Engineer: The target is an iron-sulfur cluster assembly accessory protein from Thiotrichales: MITVTPQAATQIRTASVQGNAIGLPLRIAIQQKPDGGLHYLMGFDDQQKDGDSTVETEGVTLVVDAASQPLAQGMSLDFVELEGKMEFIFINPNDPNYRAPQV

The starting binder is an antibody Fv: VH: QVQLVQSGAEVKKPGSSVKVSCKASGGSSKLKFVHWVRQAPGQGLEWMGEINPIIDRTDYNQRFKGRVTITADESTSTAYMELSSLRSEDTAVYYCARGRVRFGFFFFDIWGQGTLVTVSS VL: DIVMTQTPLSLSVTPGQPASISCRSSQSLVNSFGYNALHWYLQKPGQSPQLLIYEVSNRASGVPDRFSGSGSGTDFTLKISRVEAEDVGVYYCMQSVQSPLTFGQGTKLEIK

Predicted complex (target, then binder):
Amino acid sequence: MITVTPQAATQIRTASVQGNAIGLPLRIAIQQKPDGGLHYLMGFDDQQKDGDSTVETEGVTLVVDAASQPLAQGMSLDFVELEGKMEFIFINPNDPNYRAPQV
Amino acid sequence: QVQLVQSGAEVKKPGSSVKVSCKASGGSSKLKFVHWVRQAPGQGLEWMGEINPIIDRTDYNQRFKGRVTITADESTSTAYMELSSLRSEDTAVYYCARGRVRFGFFFFDIWGQGTLVTVSS
Amino acid sequence: DIVMTQTPLSLSVTPGQPASISCRSSQSLVNSFGYNALHWYLQKPGQSPQLLIYEVSNRASGVPDRFSGSGSGTDFTLKISRVEAEDVGVYYCMQSVQSPLTFGQGTKLEIK
């Protein structure tokens, strides 16, 4: 199951207003690169595709294409400051370049 | 294949109103995002506003605030743009366009044939 | 409002030669997801505009590969590698990063 932080959900709603895309799901697509890393694509999308999975969370609607669903299991979407700039990040245990924080 | 067919040319007097229709037809012609763009003679393109009929939401260019009303009729797959208090500078070709959303923003993949509105005394 | 400035405003090209059109925006066209919301349309004489390129470099269906787009942030370019007679018309860039959506003033391409 994909989760979305409150900060990311707020930014998704803000982006939907700015882009005139209110009511559209946010599409997430994940591609496995030849080196084993993951490439993430994200944005509001008016297209329906066979096998899409819909997730309602934090007041936003996500759509994950069929190929991306196994790679999105347990993933979190956050919106944080990186190097002085606010950015979306994918916290994904399925990404080989990711390590879960130790306690 | 979806097509957008607009109503015919109109001649209007200053101070009156015009209502232009835009009907989606062909293929799976369910009406979605419709945008309105105008082009004065010899001039560029000017975005007027849009409607999302799924959630019945409109967004207007503030330049036209109070004069533009965009509506849609889902049962006939038709969108409408009404411009009131017409002035001579409102003489233009009015286009409807189907908005598509990819990457979180609109672009227009299909345009109507245009409707010439002439405002003269 | 984001101002879109095209150069040149008029272009006369010998058939088979390349053409290049610049589009500059008054502010960044990068949206919340990191994409550049910049698109190109062609209006052939007596016709409605038609989509040429969306999101900088993606050609619309049926658009020949001699058309290409590039750029990021505030500076964007449309290139035609070899101009053909059917390419005549007015080229417009458009931003859709924020409302109101705005177009460049257009570049008229003619064959000499």

Where do they meet?

Analyst: Every structure and outcome here is a computed prediction, with no binding measurements behind it. Numbering runs sequentially along each chain. VH CDR-H2 lies against the target loop from N20 to L24. CDR-H3 touches that loop too, and pairs its backbone with target F44 and D46. VL CDR-L1 covers target strand residues around M42 and F88.

Engineer: The first candidate is VH F106E, in CDR-H3, where the phenylalanine rests against target N20. Describe the predicted binding consequence.

Analyst: Decline. The complex cannot be modelled with confidence, so there are no new contacts to interpret. A negative charge may be unwelcome here. The starting design remains the parent sequence.

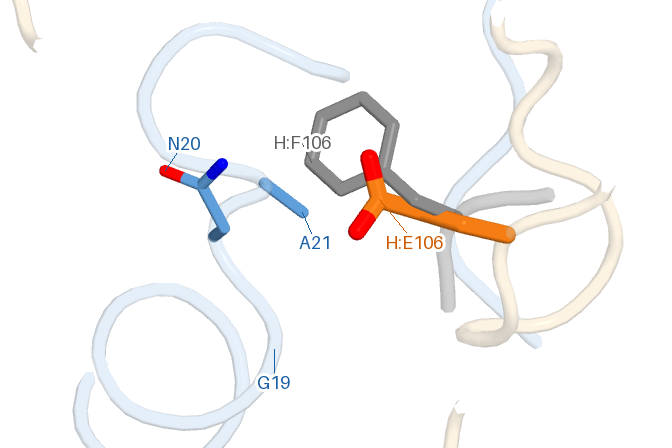
VH F106E near target G19, N20 and A21, with the old side chain gray, the new one orange and target residues blue. Throughout, dashed lines are the polar contacts of just the one model drawn; a bond that most other predictions lack is treated as absent in the text.

Engineer: VH F103, also in CDR-H3, shares a backbone hydrogen bond with target F44. Gain, loss or no change from F103Y?

Analyst: No change is predicted. Tyrosine keeps that bond and lies against target L41. A main-chain bond is probably indifferent to the added hydroxyl. The parent sequence keeps phenylalanine.

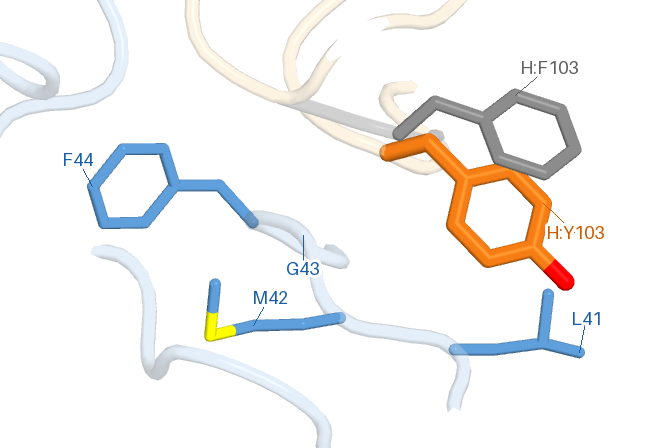
VH F103Y beside target L41, M42, G43 and F44.

Engineer: Back to VH F106 and its contact with target N20. Is the F106K variant a weaker or stronger partner for the target?

Analyst: Much stronger, the prediction suggests, and it becomes the parent sequence. Lysine hydrogen-bonds to the backbone of target G19. VH N52 and R57 gain bonds to the target backbone at N20 and V17, respectively, and VH F103 meets target R27. The VH R102 salt bridge to target D45 and the VL F33 contact with target A15 are lost. G19 sits at the end of a helix, where exposed carbonyls tend to favor a positive charge, which could explain why lysine and glutamate fare so differently.

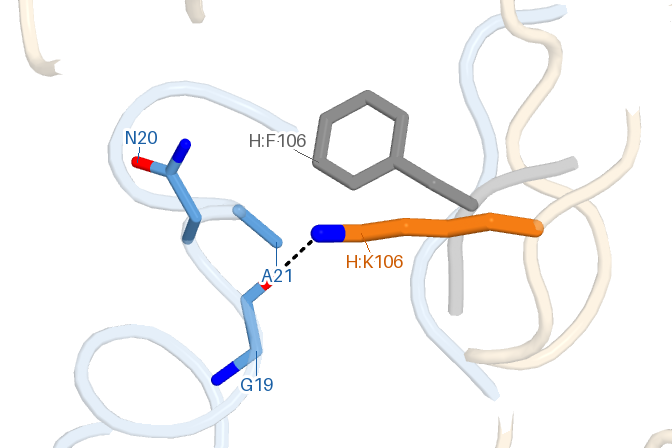
VH F106K with target G19, N20 and A21.

Engineer: VH F103 now lies against target R27, L41, M42 and G43, besides bonding to F44. Explain how F103Q changes binding.

Analyst: It leaves predicted binding as is, and is not carried forward. Glutamine gives up the ring's packing but holds the backbone bond, while VH R102 regains its salt bridge with target D45. The main chain seems to matter more than the ring.

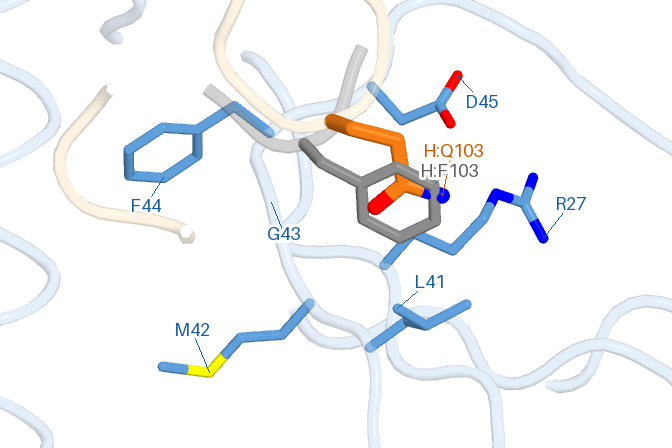
VH F103Q among target R27 and L41 through D45.

Engineer: VH E50, in CDR-H2, touches target N20 and hydrogen-bonds to it. If we introduce E50S, should we expect the binder to improve?

Analyst: No, expect a large decline. Serine makes no lasting contact with the target, and the bonds from VH N52 and R57 to target N20 and V17 disappear. Glutamate's reach probably helps hold this stretch of the target where its neighbors can engage it. E50 stays.

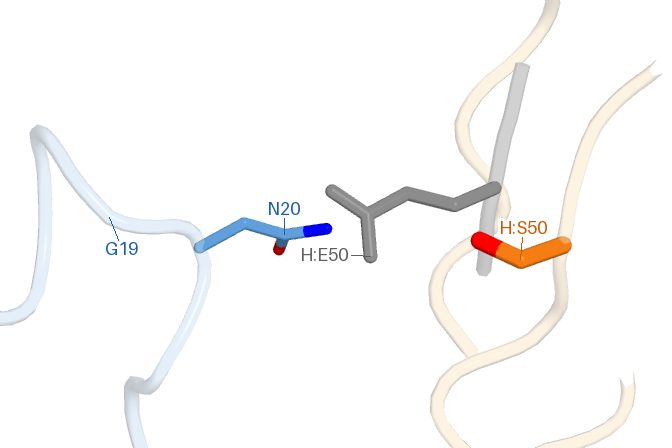
VH E50S near target G19 and N20.

Engineer: VL Y35, in CDR-L1, sits against target L41 and hydrogen-bonds to the backbone of M42. Is the Y35T variant a stronger binder?

Analyst: No, it is predicted to bind about as well, so the parent sequence stands. Threonine only grazes L41 and loses the M42 bond. Meanwhile VH F103 gains a contact with target A29 and a bond from its backbone to target D45, which may compensate.

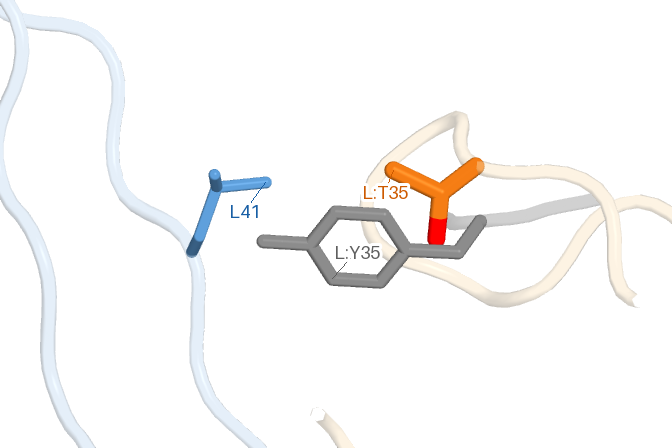
VL Y35T beside target L41, with the old binder laid onto the new pose.

Engineer: VH I55, in CDR-H2, leans on target I22. In a word or two, what is the predicted consequence of I55P?

Analyst: Steep decline. Proline still touches I22, but VH I54 loses target G23 and L24, and VH N52 loses its bond to target N20. Proline restricts the backbone, so it probably reshapes the loop at its neighbors' expense. Isoleucine is retained.

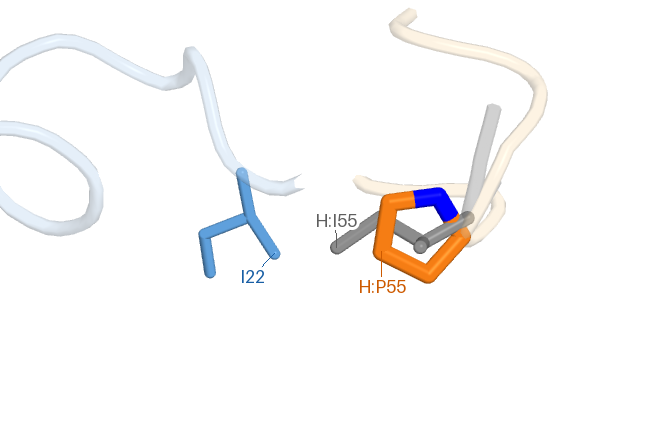
VH I55P next to target I22.

Engineer: Its neighbor VH I54 covers target G23 and L24. Gain, loss or no change from I54L?

Analyst: No change in modelled binding. Leucine covers the same residues, so a similarly sized hydrophobic side chain appears sufficient. The substitution is not adopted.

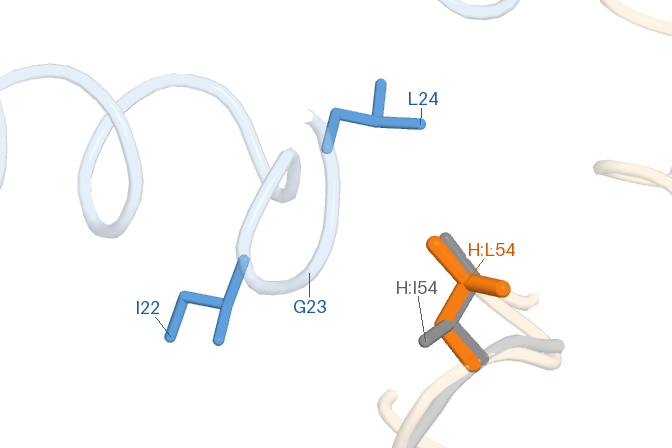
VH I54L with target I22, G23 and L24.

Engineer: VH V101, in CDR-H3, nestles among target L24, F44 and D46, and its backbone bonds to D46. Does V101K make a weaker or stronger partner?

Analyst: Far weaker, by the prediction. The backbone bonds survive, but lysine lies against target A21 and L24 and gives up the packing with F44 and D46. A long, charged side chain probably fits poorly in this largely nonpolar niche. Valine stays.

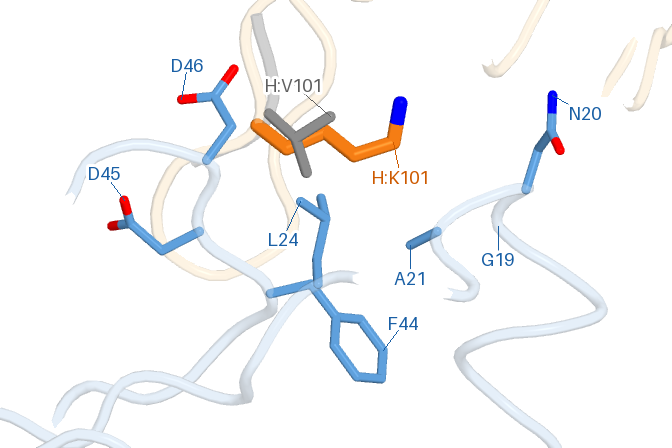
VH V101K among target residues including A21, L24, F44 and D46.

Engineer: Return to VL Y35, with its contact to target L41 and bond to M42. Briefly, how does Y35H change binding?

Analyst: It boosts predicted binding and joins VH F106K in the parent sequence. Histidine preserves both interactions, and VL F33 regains target A15. A compact polar ring may fit more comfortably than tyrosine while keeping the reach that threonine lacks, though such similar contacts do not fully explain the gain.

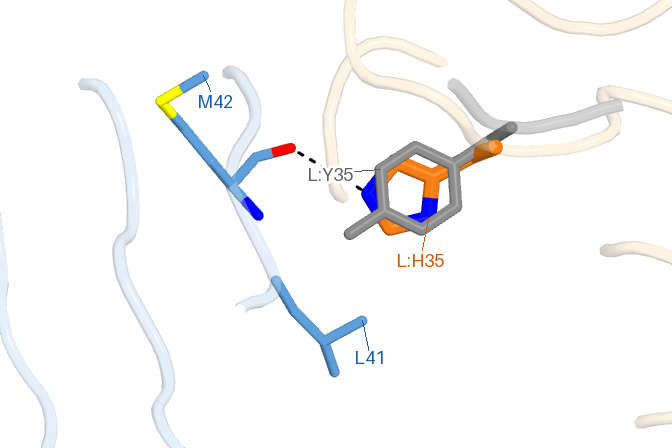
VL Y35H beside target L41 and M42.

Engineer: VH F105, in CDR-H3, has no stable target contact, and VL S32, in CDR-L1, just brushes target A15 and F88. If we introduce VH F105T/VL S32I, should we expect improvement?

Analyst: Yes, improvement is expected, and both enter the parent sequence. Threonine also stays clear of the target, while isoleucine settles against target Q11 and F88. VH R100 gains packing with target D46, though VH E50 loses its hydrogen bond to target N20 and VL F33 loses target A15. Added nonpolar contact at F88 is a plausible reason, but neither substitution can be credited alone.

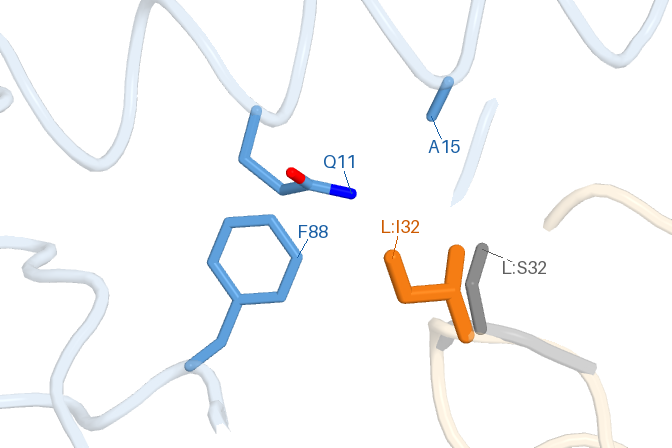
VL S32I near target Q11, A15 and F88.

Engineer: VH P53, in CDR-H2, makes no persistent contact with the target. Is the P53I candidate a stronger binder?

Analyst: No, its computed binding is about the same, and proline stays. Isoleucine does not engage the target either, which may be why it is tolerated. Elsewhere, VH K32 gains a bond to the backbone of target D46, and VL I32 loses target Q11.

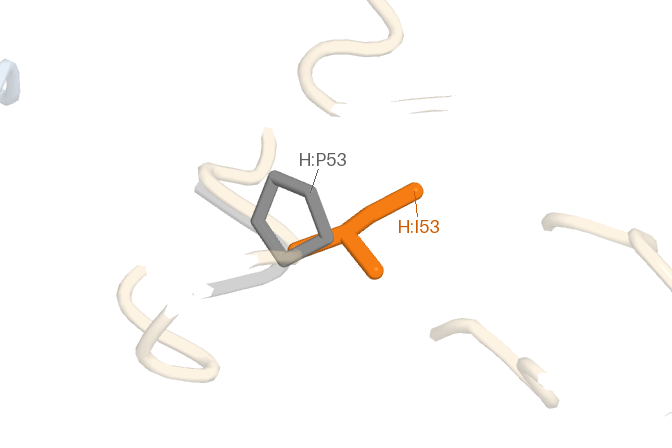
VH P53I, with no target residue close enough to be drawn.

Engineer: VH D59, in CDR-H2, now only skims target N20. Give the predicted binding consequence of D59L.

Analyst: None. Leucine rests against N20, while VH E50 trades its packing there for a hydrogen bond. The contacts seem to be redistributed without net benefit, and the parent sequence is unchanged.

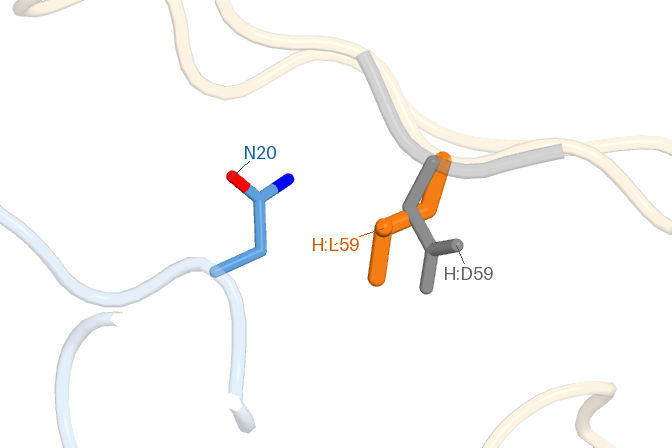
VH D59L next to target N20.

Engineer: VH R100, in CDR-H3, lies against target D46, forms a salt bridge with it and hydrogen-bonds to Q47. Gain, loss or no change from R100G?

Analyst: A predicted loss, so arginine stays. Glycine hardly reaches D46, and the salt bridge and Q47 bond are gone. New contacts from VH F33 and E50 to target N20 apparently cannot replace them. Glycine may also loosen the loop.

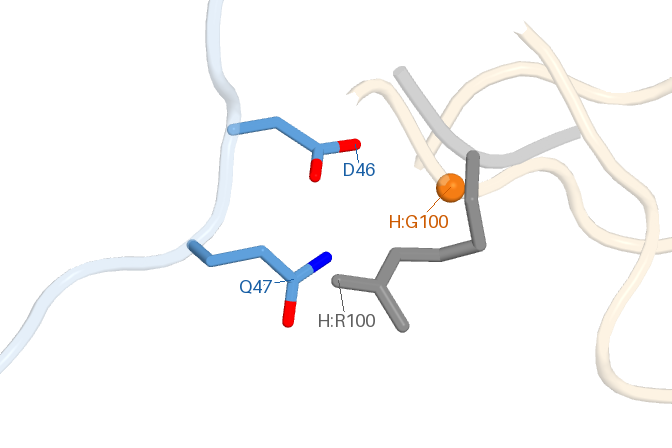
VH R100G with target D46 and Q47.

Engineer: In the current parent sequence, VH F103 still touches target R27, L41, M42 and G43 and bonds to F44. Is F103Q a weaker or stronger partner in this setting?

Analyst: Apparently neither, in the prediction, and it is again left out. The backbone bond persists without the ring's packing, and VH D59 gains contact with target N20. This supports a mainly backbone role for the position.

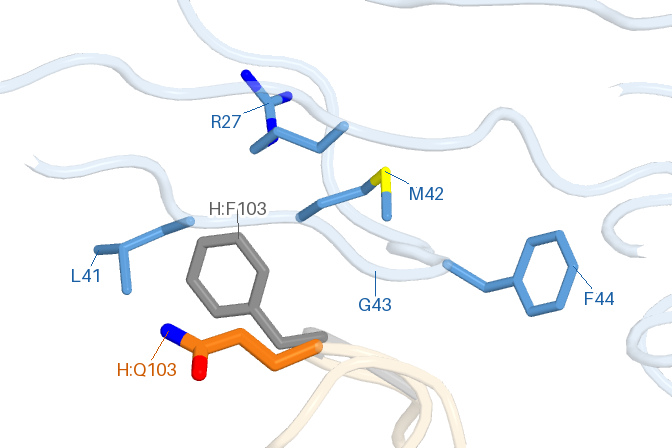
VH F103Q beside target R27 and L41 through F44.

Engineer: VH R102, in CDR-H3, now has only glancing contact with target F44 and D45. What does R102K do to binding?

Analyst: It leaves modelled binding as is and is not kept. Lysine brushes the same residues and target Q47. Conserving the charge at a loosely engaged position probably changes little.

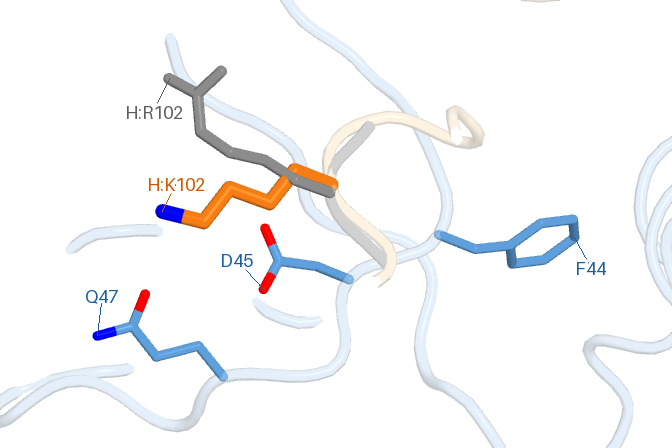
VH R102K near target F44, D45 and Q47.

Engineer: Which candidate ranks best overall?

Analyst: The one with VH F105T/F106K and VL S32I/Y35H. It has a confidently modelled interface and is predicted to bind far better than the start: VH: QVQLVQSGAEVKKPGSSVKVSCKASGGSSKLKFVHWVRQAPGQGLEWMGEINPIIDRTDYNQRFKGRVTITADESTSTAYMELSSLRSEDTAVYYCARGRVRFGTKFFDIWGQGTLVTVSS VL: DIVMTQTPLSLSVTPGQPASISCRSSQSLVNIFGHNALHWYLQKPGQSPQLLIYEVSNRASGVPDRFSGSGSGTDFTLKISRVEAEDVGVYYCMQSVQSPLTFGQGTKLEIK

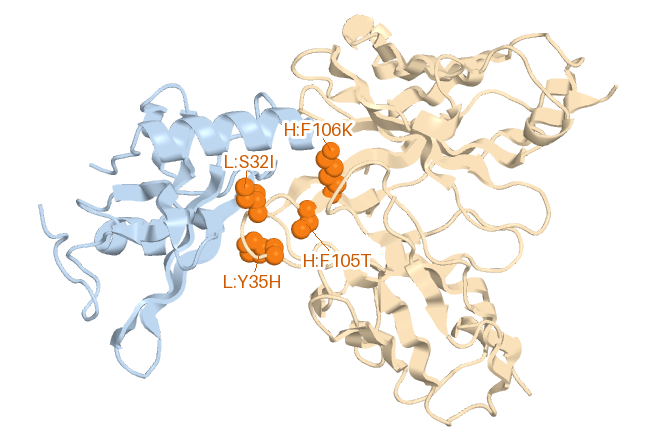
The whole final complex, with the target pale blue, the binder pale orange and side chains that differ from the start as orange spheres.

Engineer: What does this target want from a binder?

Analyst: Along target G19 to L24, the predictions favor lysine at VH 106 to bond with the backbone, glutamate at VH 50 to reach N20, and aliphatic side chains at VH 54 and 55. Around target F44 and D46, they favor a compact hydrophobic residue at VH 101 and arginine at VH 100, with backbone pairing through VH 101, 103 and 104.

On the target's strands, they favor histidine at VL 35, alongside the broad contact made by VL F33. Isoleucine at VL 32 is supported only together with threonine at VH 105. VH 53, 59, 102 and 103 tolerate the substitutions tried. In VH, the predictions argue against glutamate at 106, lysine at 101, proline at 55, and cutting back the long charged side chains at 50 and 100.